# Fitting an antibody to holo-[acyl-carrier-protein] synthase

This site on bacterial holo-[acyl-carrier-protein] synthase mixes oily side chains with acidic and basic ones. A binder must cover the nonpolar surface without stripping water from charges it cannot pair.

Target: MSAGLGIDLVRIERIRRVLDDHPERFRSRVFTPTECRDAADRGAGEVASLAARFAAKEAALKALGTGRGSGIGWKDVEVQRTGSGAPILLLHGAAADRARMLGLSNWRVSLTHDRETAGAVVVANSTGGPA

Starting antibody Fv: VH: QVQLVQSGAEVKKPGSSVKVSCKASGYISAYLLINWVRQAPGQGLEYLGIILISEGYANYNEKFKGRVTITADKSTSTAYMELSSLRSEDTAVYYCARNDLFGNLGNSLMDVWGQGTMVTVSS VL: DVVMTQSPLSLPVTLGQPASISCRSSQSLDFEFSPIKLYWFQQRPGQSPRRLIYQVSNRSSGVPDRFSGSGSGTDFTLKISRVEAEDVGVYYCMQAFTSQPTFGQGTKLEIK

A model of the two together, with the target as the first chain:
């Protein structure tokens, strides 16, 4: 089974420190308003929720094969929830363009965390080689 | 603690295929990933690909796409790497190494390695 | 692909003296708010690689504190404050910033 695959882990405490140091800049530059609202709705679980979404964005960027210079920003990868509460991954702007160039589609995400670590697995189907 | 045990050395002829196994034992999470890395004699390390054991999703180094196939048997926590159309330059020690999304504090990338499997391709 | 270039490739060192290994990436490994995905591995003669340092500067479990890592952007360094006989082997840097991890060519550390 060939796929676009990205995986990332982040320490929840690292996210807490970044959030403490840059409360508005971190939120506004990394997360969409929807993501911020969804995380805030978790109350005491907000930081873990942001950490999991951060890991998902990192995983998606890895699957897209991106480094600096791709034009893809943090908010070009968005985690939303379905009506059932399951996470979904949405690509916007340059990320969507990159996915199309790579022939990657049907993006899926799984989020998880324990007490100290948040993680994400991002998978995409390959629809064929790029032209 | 996790241990990775690989299958034994192989001698192969050019044009044939080889399949190396890597069995994980110890505490295994649902998010175990196995990387494959090779090292030709006297040379450096070269990445081949990665698999998520639980789901069988694999990603490959572009250089080897089309010749390498990475699979898993989740019931035995075993990953397999198969390399086809073997050439003499594929002679190397093949290693597996794990990432685990759980099991340490977010720093599990290639933290445990298998013992290596020597594959010799000769006529 | 991100190319990782190590120097020196051969490093003879007198026991008890410091050693320093340089690793340069072909593109910056920095990304705002992200930890730098730069790793160091040690391979003793006849053994599998062993992870020494993760994310630039964090020592793996069981790694002596004489090993330290530093750097950012494209330039990274592994230092051994006092080389011991058991440190003989080849040292590799690796980036995992992209989905295609790449290793440096290796630096062979020898006791002279």
């Amino acid at each position: 089974m060939s796929a676009g695959l990205g995986i990332d882990l982040v320490r929840i405490e690292r996210i807490r420190r970044v959030l403490d140091d840059h409360p508005e800049r971190f939120r506004s530059r990394v997360f969409t308003p929807t993501e911020c609202r969804d995380a805030a709705d978790r109350g005491a679980g907000e930081v873990a929720s942001l950490a999991a979404r951060f890991a998902a964005k990192e995983a998606a960027l890895k699957a897209l094969g991106t480094g600096r210079g791709s034009g893809i920003g943090w908010k070009d990868v968005e985690v939303q929830r379905t009506g059932s509460g399951a996470p979904i991954l949405l690509l916007h702007g340059a990320a969507a363009d990159r996915a199309r160039m790579l022939g990657l589609s049907n993006w899926r995400v799984s989020l998880t965390h324990d007490r100290e670590t948040a993680g994400a697995v991002v998978v995409a189907n390959s629809t064929g080689g790029p032209a | 603690q996790v241990q990775l045990v690989q299958s034994g050395a192989e001698v192969k002829k050019p044009g044939s295929s080889v399949k190396v196994s890597c069995k994980a034992s110890g505490y295994i999470s649902a998010y175990l990933l196995i990387n494959w890395v090779r090292q030709a004699p006297g040379q450096g390390l070269e990445y081949l690909g990665i698999i998520l054991i639980s789901e069988g999703y694999a990603n490959y180094n572009e250089k080897f796409k089309g010749r390498v196939t990475i699979t898993a048997d989740k019931s035995t926590s075993t990953a397999y790497m198969e390399l086809s159309s073997l050439r003499s330059e594929d002679t190397a020690v093949y290693y597996c190494a794990r990432n685990d999304l759980f099991g340490n504090l977010g720093n599990s990338l290639m933290d445990v390695w298998g013992q290596g499997t020597m594959v010799t391709v000769s006529s | 692909d991100v190319v990782m270039t190590q120097s020196p490739l051969s490093l003879p060192v007198t026991l008890g003296q410091p050693a320093s290994i340089s690793c340069r990436s072909s593109q910056s490994l920095d990304f705002e708010f992200s930890p730098i995905k730069l790793y160091w591995f040690q391979q003793r003669p006849g053994q599998s690689p062993r992870r020494l340092i993760y994310q630039v500067s964090n020592r793996s479990s069981g790694v002596p504190d004489r090993f330290s890592g530093s750097g950012s952007g494209t330039d990274f360094t592994l230092k051994i404050s006092r080389v011991e006989a058991e440190d003989v082997g080849v040292y590799y840097c690796m980036q995992a910033f992209t989905s295609q991890p790449t290793f440096g060519q290796g630096t062979k550390l020898e006791i002279k």

All structures and binding effects here are computed, not measured. H: and L: mark the antibody's heavy and light chains, and unprefixed residues are the target's. Numbering is sequential along each chain. Each round changes the parent, the best design so far.

## Round 1: methionine in place of H:Leu105, tyrosine in place of L:Phe33

H:Leu105 in CDR-H3 touches Glu116. L:Phe33 in CDR-L1 nestles among Val18, Arg25, Phe26, Val30 and Phe54. Is this variant worth pursuing?

Prediction: No, it is expected to bind worse. No reliable pose emerges. A hydroxyl may suit that oily pocket poorly, but either change could be responsible.

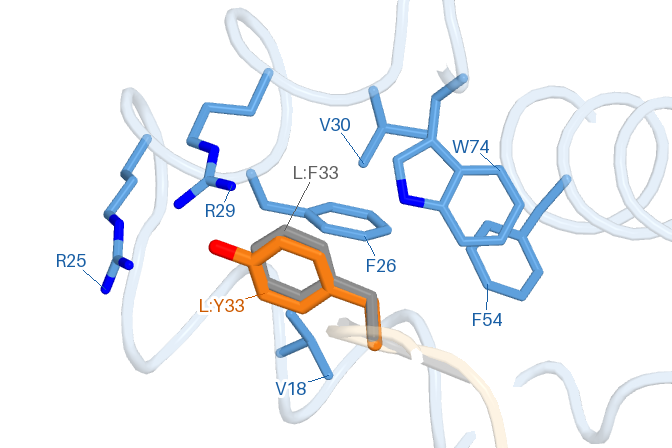
Tyrosine (orange) in place of L:Phe33 (gray), with target residues including Val18, Phe26 and Phe54 (blue). Here and below, any dashes link polar atoms that lie close in one sampled model; the text goes by what most predictions agree on, which may be fewer bonds.

## Round 2: tyrosine in place of L:Asn58

This CDR-L2 asparagine makes no lasting target contact. Is binding preserved, improved or reduced?

Prediction: Improved, giving a new parent. Tyrosine makes no lasting contact either. H:Tyr57 gains a hydrogen bond to Arg108, so the benefit may be indirect.

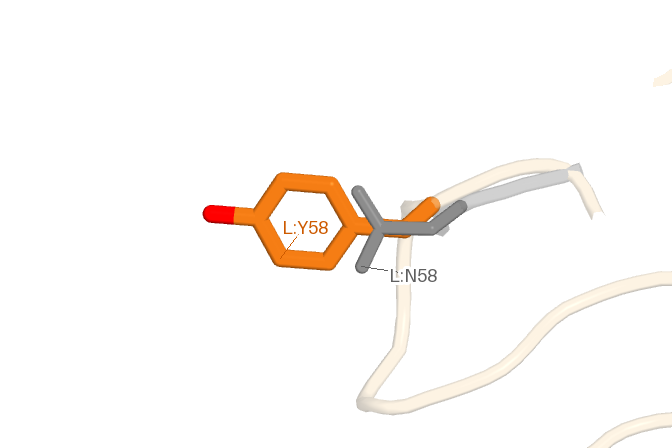
Tyrosine in place of L:Asn58, with no target residue nearby.

## Round 3: phenylalanine in place of H:Gly106

This CDR-H3 glycine grazes Leu9, Arg11 and Thr117. Is binding up, down or flat?

Prediction: Probably down, so the parent stays. The ring only grazes the same residues, while L:Glu32 and L:Ser34 lose contact with Trp74. Its bulk may shift the antibody.

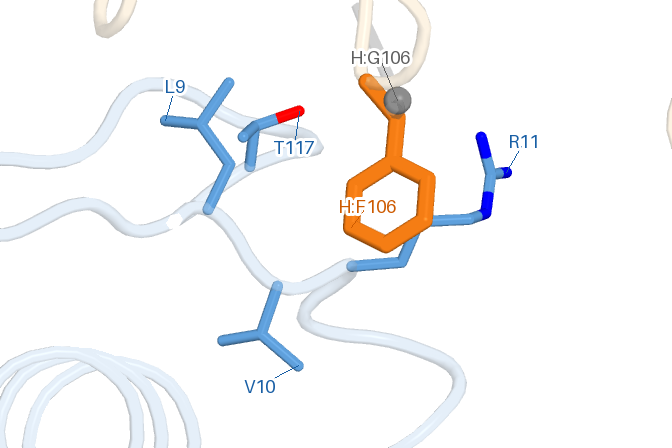
Phenylalanine in place of H:Gly106, near Leu9, Arg11 and Thr117.

## Round 4: alanine in place of L:Ser34

This CDR-L1 serine hydrogen-bonds to Glu58 and rests against Trp74. Does the variant gain or lose affinity?

Prediction: It loses affinity. Alanine keeps the Trp74 contact and its backbone hydrogen-bonds to Arg14, but it lacks a hydroxyl for Glu58, the likely cost.

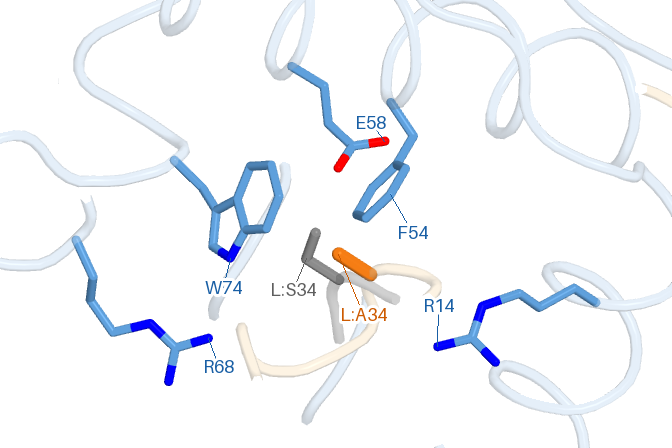
Alanine in place of L:Ser34, near Arg14, Glu58 and Trp74.

## Round 5: tyrosines in place of H:Leu33 and L:Ser99

H:Leu33 in CDR-H1 lies against Ile7, and L:Ser99 in CDR-L3 brushes Lys62 and Gly65. Is this pair worth pursuing?

Prediction: No, modelled binding is far worse. The pose is too uncertain to assign contacts. Either ring might crowd the interface.

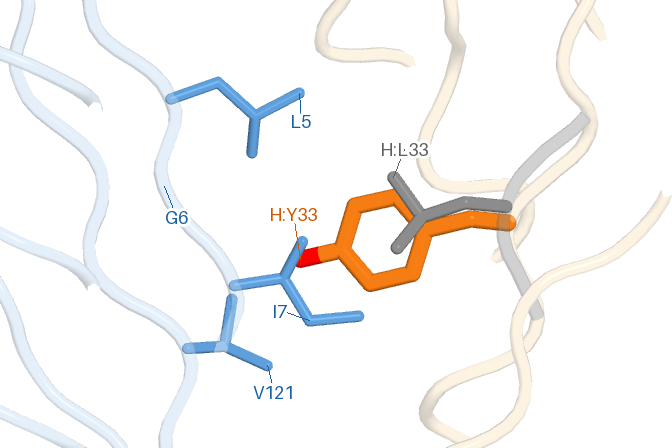
Tyrosine in place of H:Leu33, near Leu5, Ile7 and Val121.

## Round 6: valine in place of H:Tyr57, proline in place of H:Gly103

H:Tyr57 in CDR-H2 touches Met1, Ala3 and Val123 and hydrogen-bonds to Arg108. H:Gly103 in CDR-H3 has no consistent partner. Is binding preserved, improved or reduced?

Prediction: Improved, and both changes carry forward. Valine keeps Ala3 and Val123, while proline finds no partner. H:Tyr31 now reaches Ser110, and H:Leu101 reaches Ala120 and Val121. A smaller side chain, a stiffer loop or both may seat the heavy chain better on the target's strands.

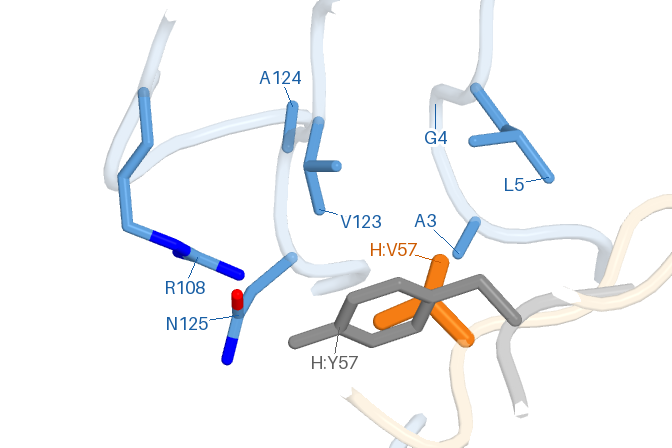
Valine in place of H:Tyr57, near Ala3, Arg108 and Val123.

## Round 7: arginine in place of L:Ser34

The serine now hydrogen-bonds to Glu58 and, through its backbone, Arg14. Is binding up, down or flat?

Prediction: Down. Arginine forms a salt bridge with Glu58, touches Trp74 and hydrogen-bonds to Gly67's backbone, but the heavy chain loses hydrogen bonds to Ser2 and Ala3. Accommodating the long side chain may disturb distant contacts.

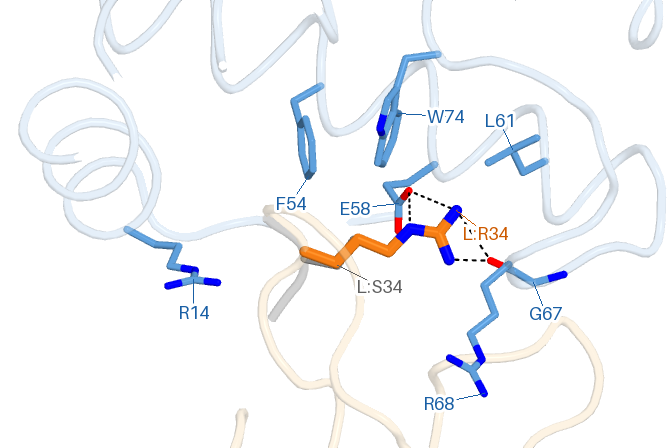
Arginine in place of L:Ser34, near Glu58, Gly67 and Trp74.

## Round 8: glycine in place of H:Phe102

This CDR-H3 ring leans on Thr112. Does the variant gain or lose affinity?

Prediction: It gains affinity and becomes the parent. Glycine has no lasting contact, but Thr112 now meets H:Tyr31 and hydrogen-bonds to H:Leu101's backbone, while H:Asn99 reaches Ile7. Removing the ring probably lets its neighbours settle closer.

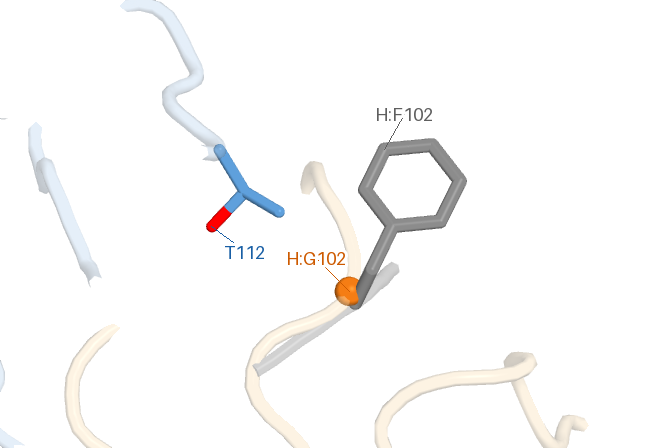
Glycine in place of H:Phe102, beside Thr112.

## Round 9: asparagine in place of L:Lys37

This CDR-L1 lysine forms salt bridges with Asp8 and Glu58. Is the variant worth pursuing?

Prediction: Not for binding, which is about the same, so lysine stays. Asparagine only brushes Asp8 and Lys62, while L:Glu32 gains a hydrogen bond to Trp74. Removing a positive charge near Lys62 may offset the lost bridges.

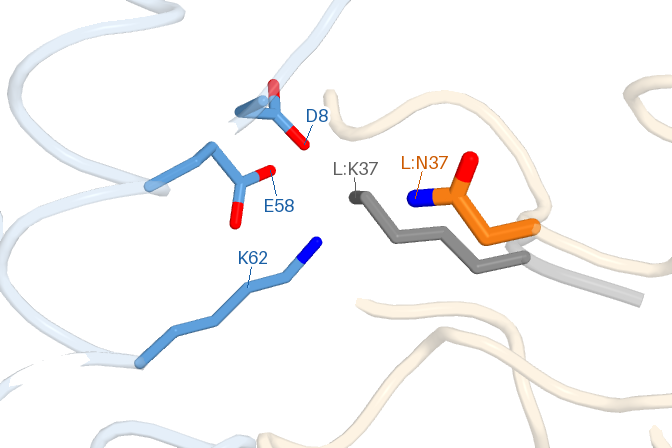
Asparagine in place of L:Lys37, near Asp8, Glu58 and Lys62.

## Round 10: tyrosine in place of L:Phe31

This CDR-L1 ring lies against Arg68 and Trp74. Is binding preserved, improved or reduced?

Prediction: Roughly preserved, and the parent stays. Tyrosine keeps the same partners, suggesting that its hydroxyl adds little.

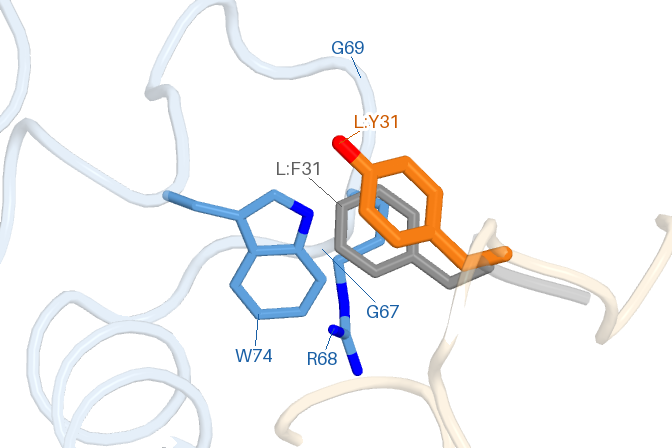
Tyrosine in place of L:Phe31, near Arg68 and Trp74.

## Round 11: proline in place of L:Tyr54

This framework tyrosine hydrogen-bonds to Arg11. Is binding up, down or flat?

Prediction: Down. Proline loses Arg11 and H:Tyr31 leaves Thr112, although H:Leu105 picks up Asp114 and Thr117. The missing hydrogen bond or a strained framework could explain it.

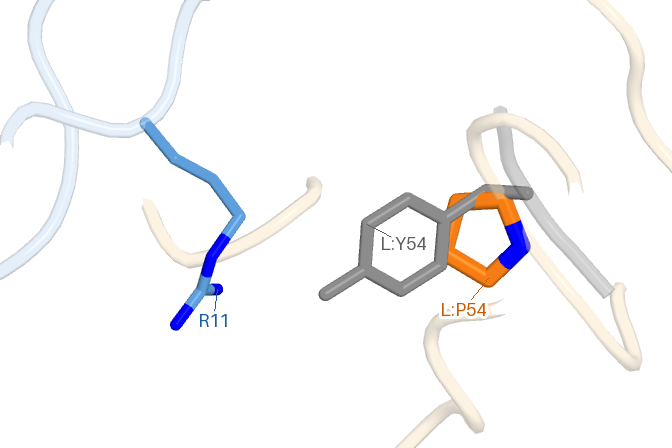
Proline in place of L:Tyr54, beside Arg11.

## Round 12: tyrosine in place of L:Phe31, asparagine in place of L:Tyr58

L:Phe31 touches Arg68 and Trp74, and L:Tyr58 now rests against Arg11. Does the variant gain or lose affinity?

Prediction: It loses affinity. L:Tyr31 keeps only Trp74, and neither L:Asn58 nor L:Tyr54 holds Arg11. Since L:Tyr31 alone is about neutral, losing L:Tyr58 is the likelier cause.

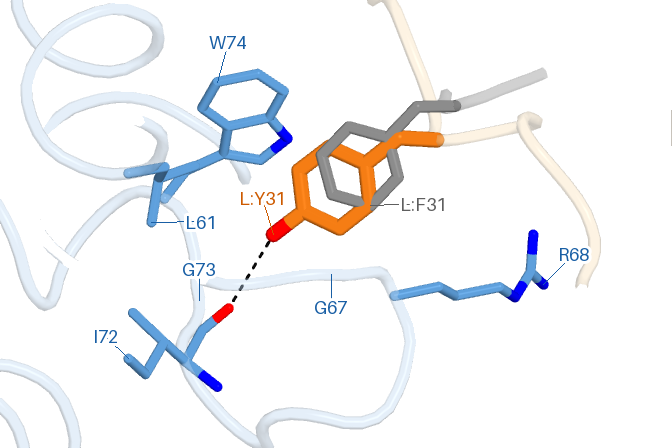
Tyrosine in place of L:Phe31, near Leu61, Arg68 and Trp74.

## Round 13: tyrosine in place of H:Leu105

This CDR-H3 leucine now just skims Asp114. Is the variant worth pursuing?

Prediction: No, computed binding is far worse. Tyrosine finds no stable partner. L:Phe97 gains Gly67, but H:Leu101 loses Gly119 and its hydrogen bond to Thr112, and L:Tyr54 loses Arg11. The ring may displace the loop.

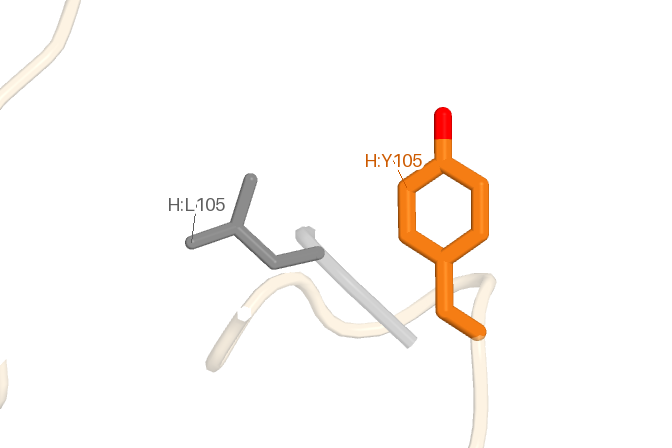
Tyrosine in place of H:Leu105, with the parent overlaid on the new pose and no target residue nearby.

## Round 14: threonine in place of H:Asn99

This CDR-H3 asparagine sits against Ile7. Is binding preserved, improved or reduced?

Prediction: Improved, and the change is kept. Threonine only grazes Ile7 and Leu9. Its methyl group may suit these oily neighbours, but the contacts alone do not explain the gain.

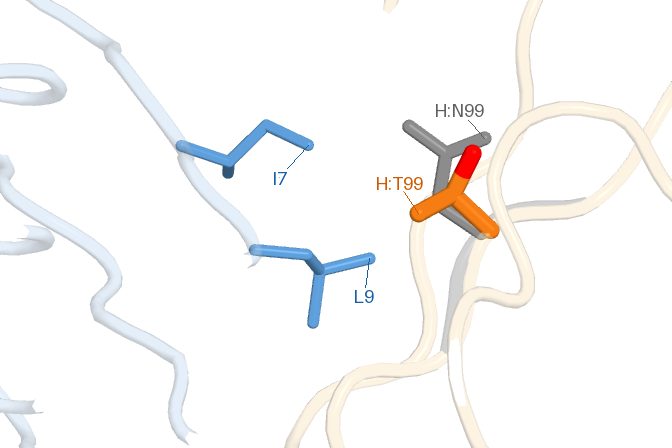
Threonine in place of H:Asn99, near Ile7 and Leu9.

## What this target wants

The best design carries H:Val57, H:Thr99, H:Gly102, H:Pro103 and L:Tyr58, and is predicted to bind far better than the start.

Final design: VH: QVQLVQSGAEVKKPGSSVKVSCKASGYISAYLLINWVRQAPGQGLEYLGIILISEGVANYNEKFKGRVTITADKSTSTAYMELSSLRSEDTAVYYCARTDLGPNLGNSLMDVWGQGTMVTVSS VL: DVVMTQSPLSLPVTLGQPASISCRSSQSLDFEFSPIKLYWFQQRPGQSPRRLIYQVSYRSSGVPDRFSGSGSGTDFTLKISRVEAEDVGVYYCMQAFTSQPTFGQGTKLEIK

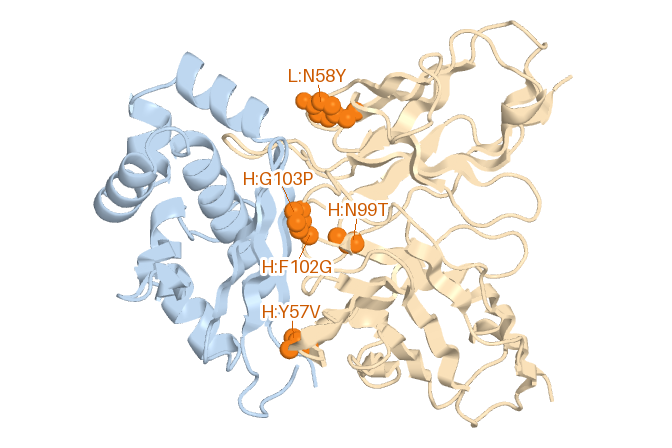
The final complex, with the target pale blue, the binder pale orange and changed side chains as orange spheres.

On the target's strands, the predictions favor aliphatic side chains: H:Leu33 on Leu5 and Ile7, H:Val57 on Ala3 and Val123, and H:Leu101 across Ile7, Leu9 and Val121. Nearby, they favor compact residues at H:99, H:102 and probably H:106.

On the helices, the favored design puts aromatic L:Phe33 in the pocket around Phe26 and L:Phe31 against Trp74. Acidic L:Glu32 pairs with Arg25 and Arg29, and small, polar L:Ser34 with Glu58. L:Tyr54 and L:Tyr58 offer neighbouring Arg11 a hydroxyl and a ring.

The predictions disfavor tyrosine at H:105, alanine or arginine at L:34, and proline at L:54. Tyrosines at H:33, L:33 and L:99 are suspect, though each appears only alongside another change. Overall fit seems to matter more here than extra bulk or another salt bridge.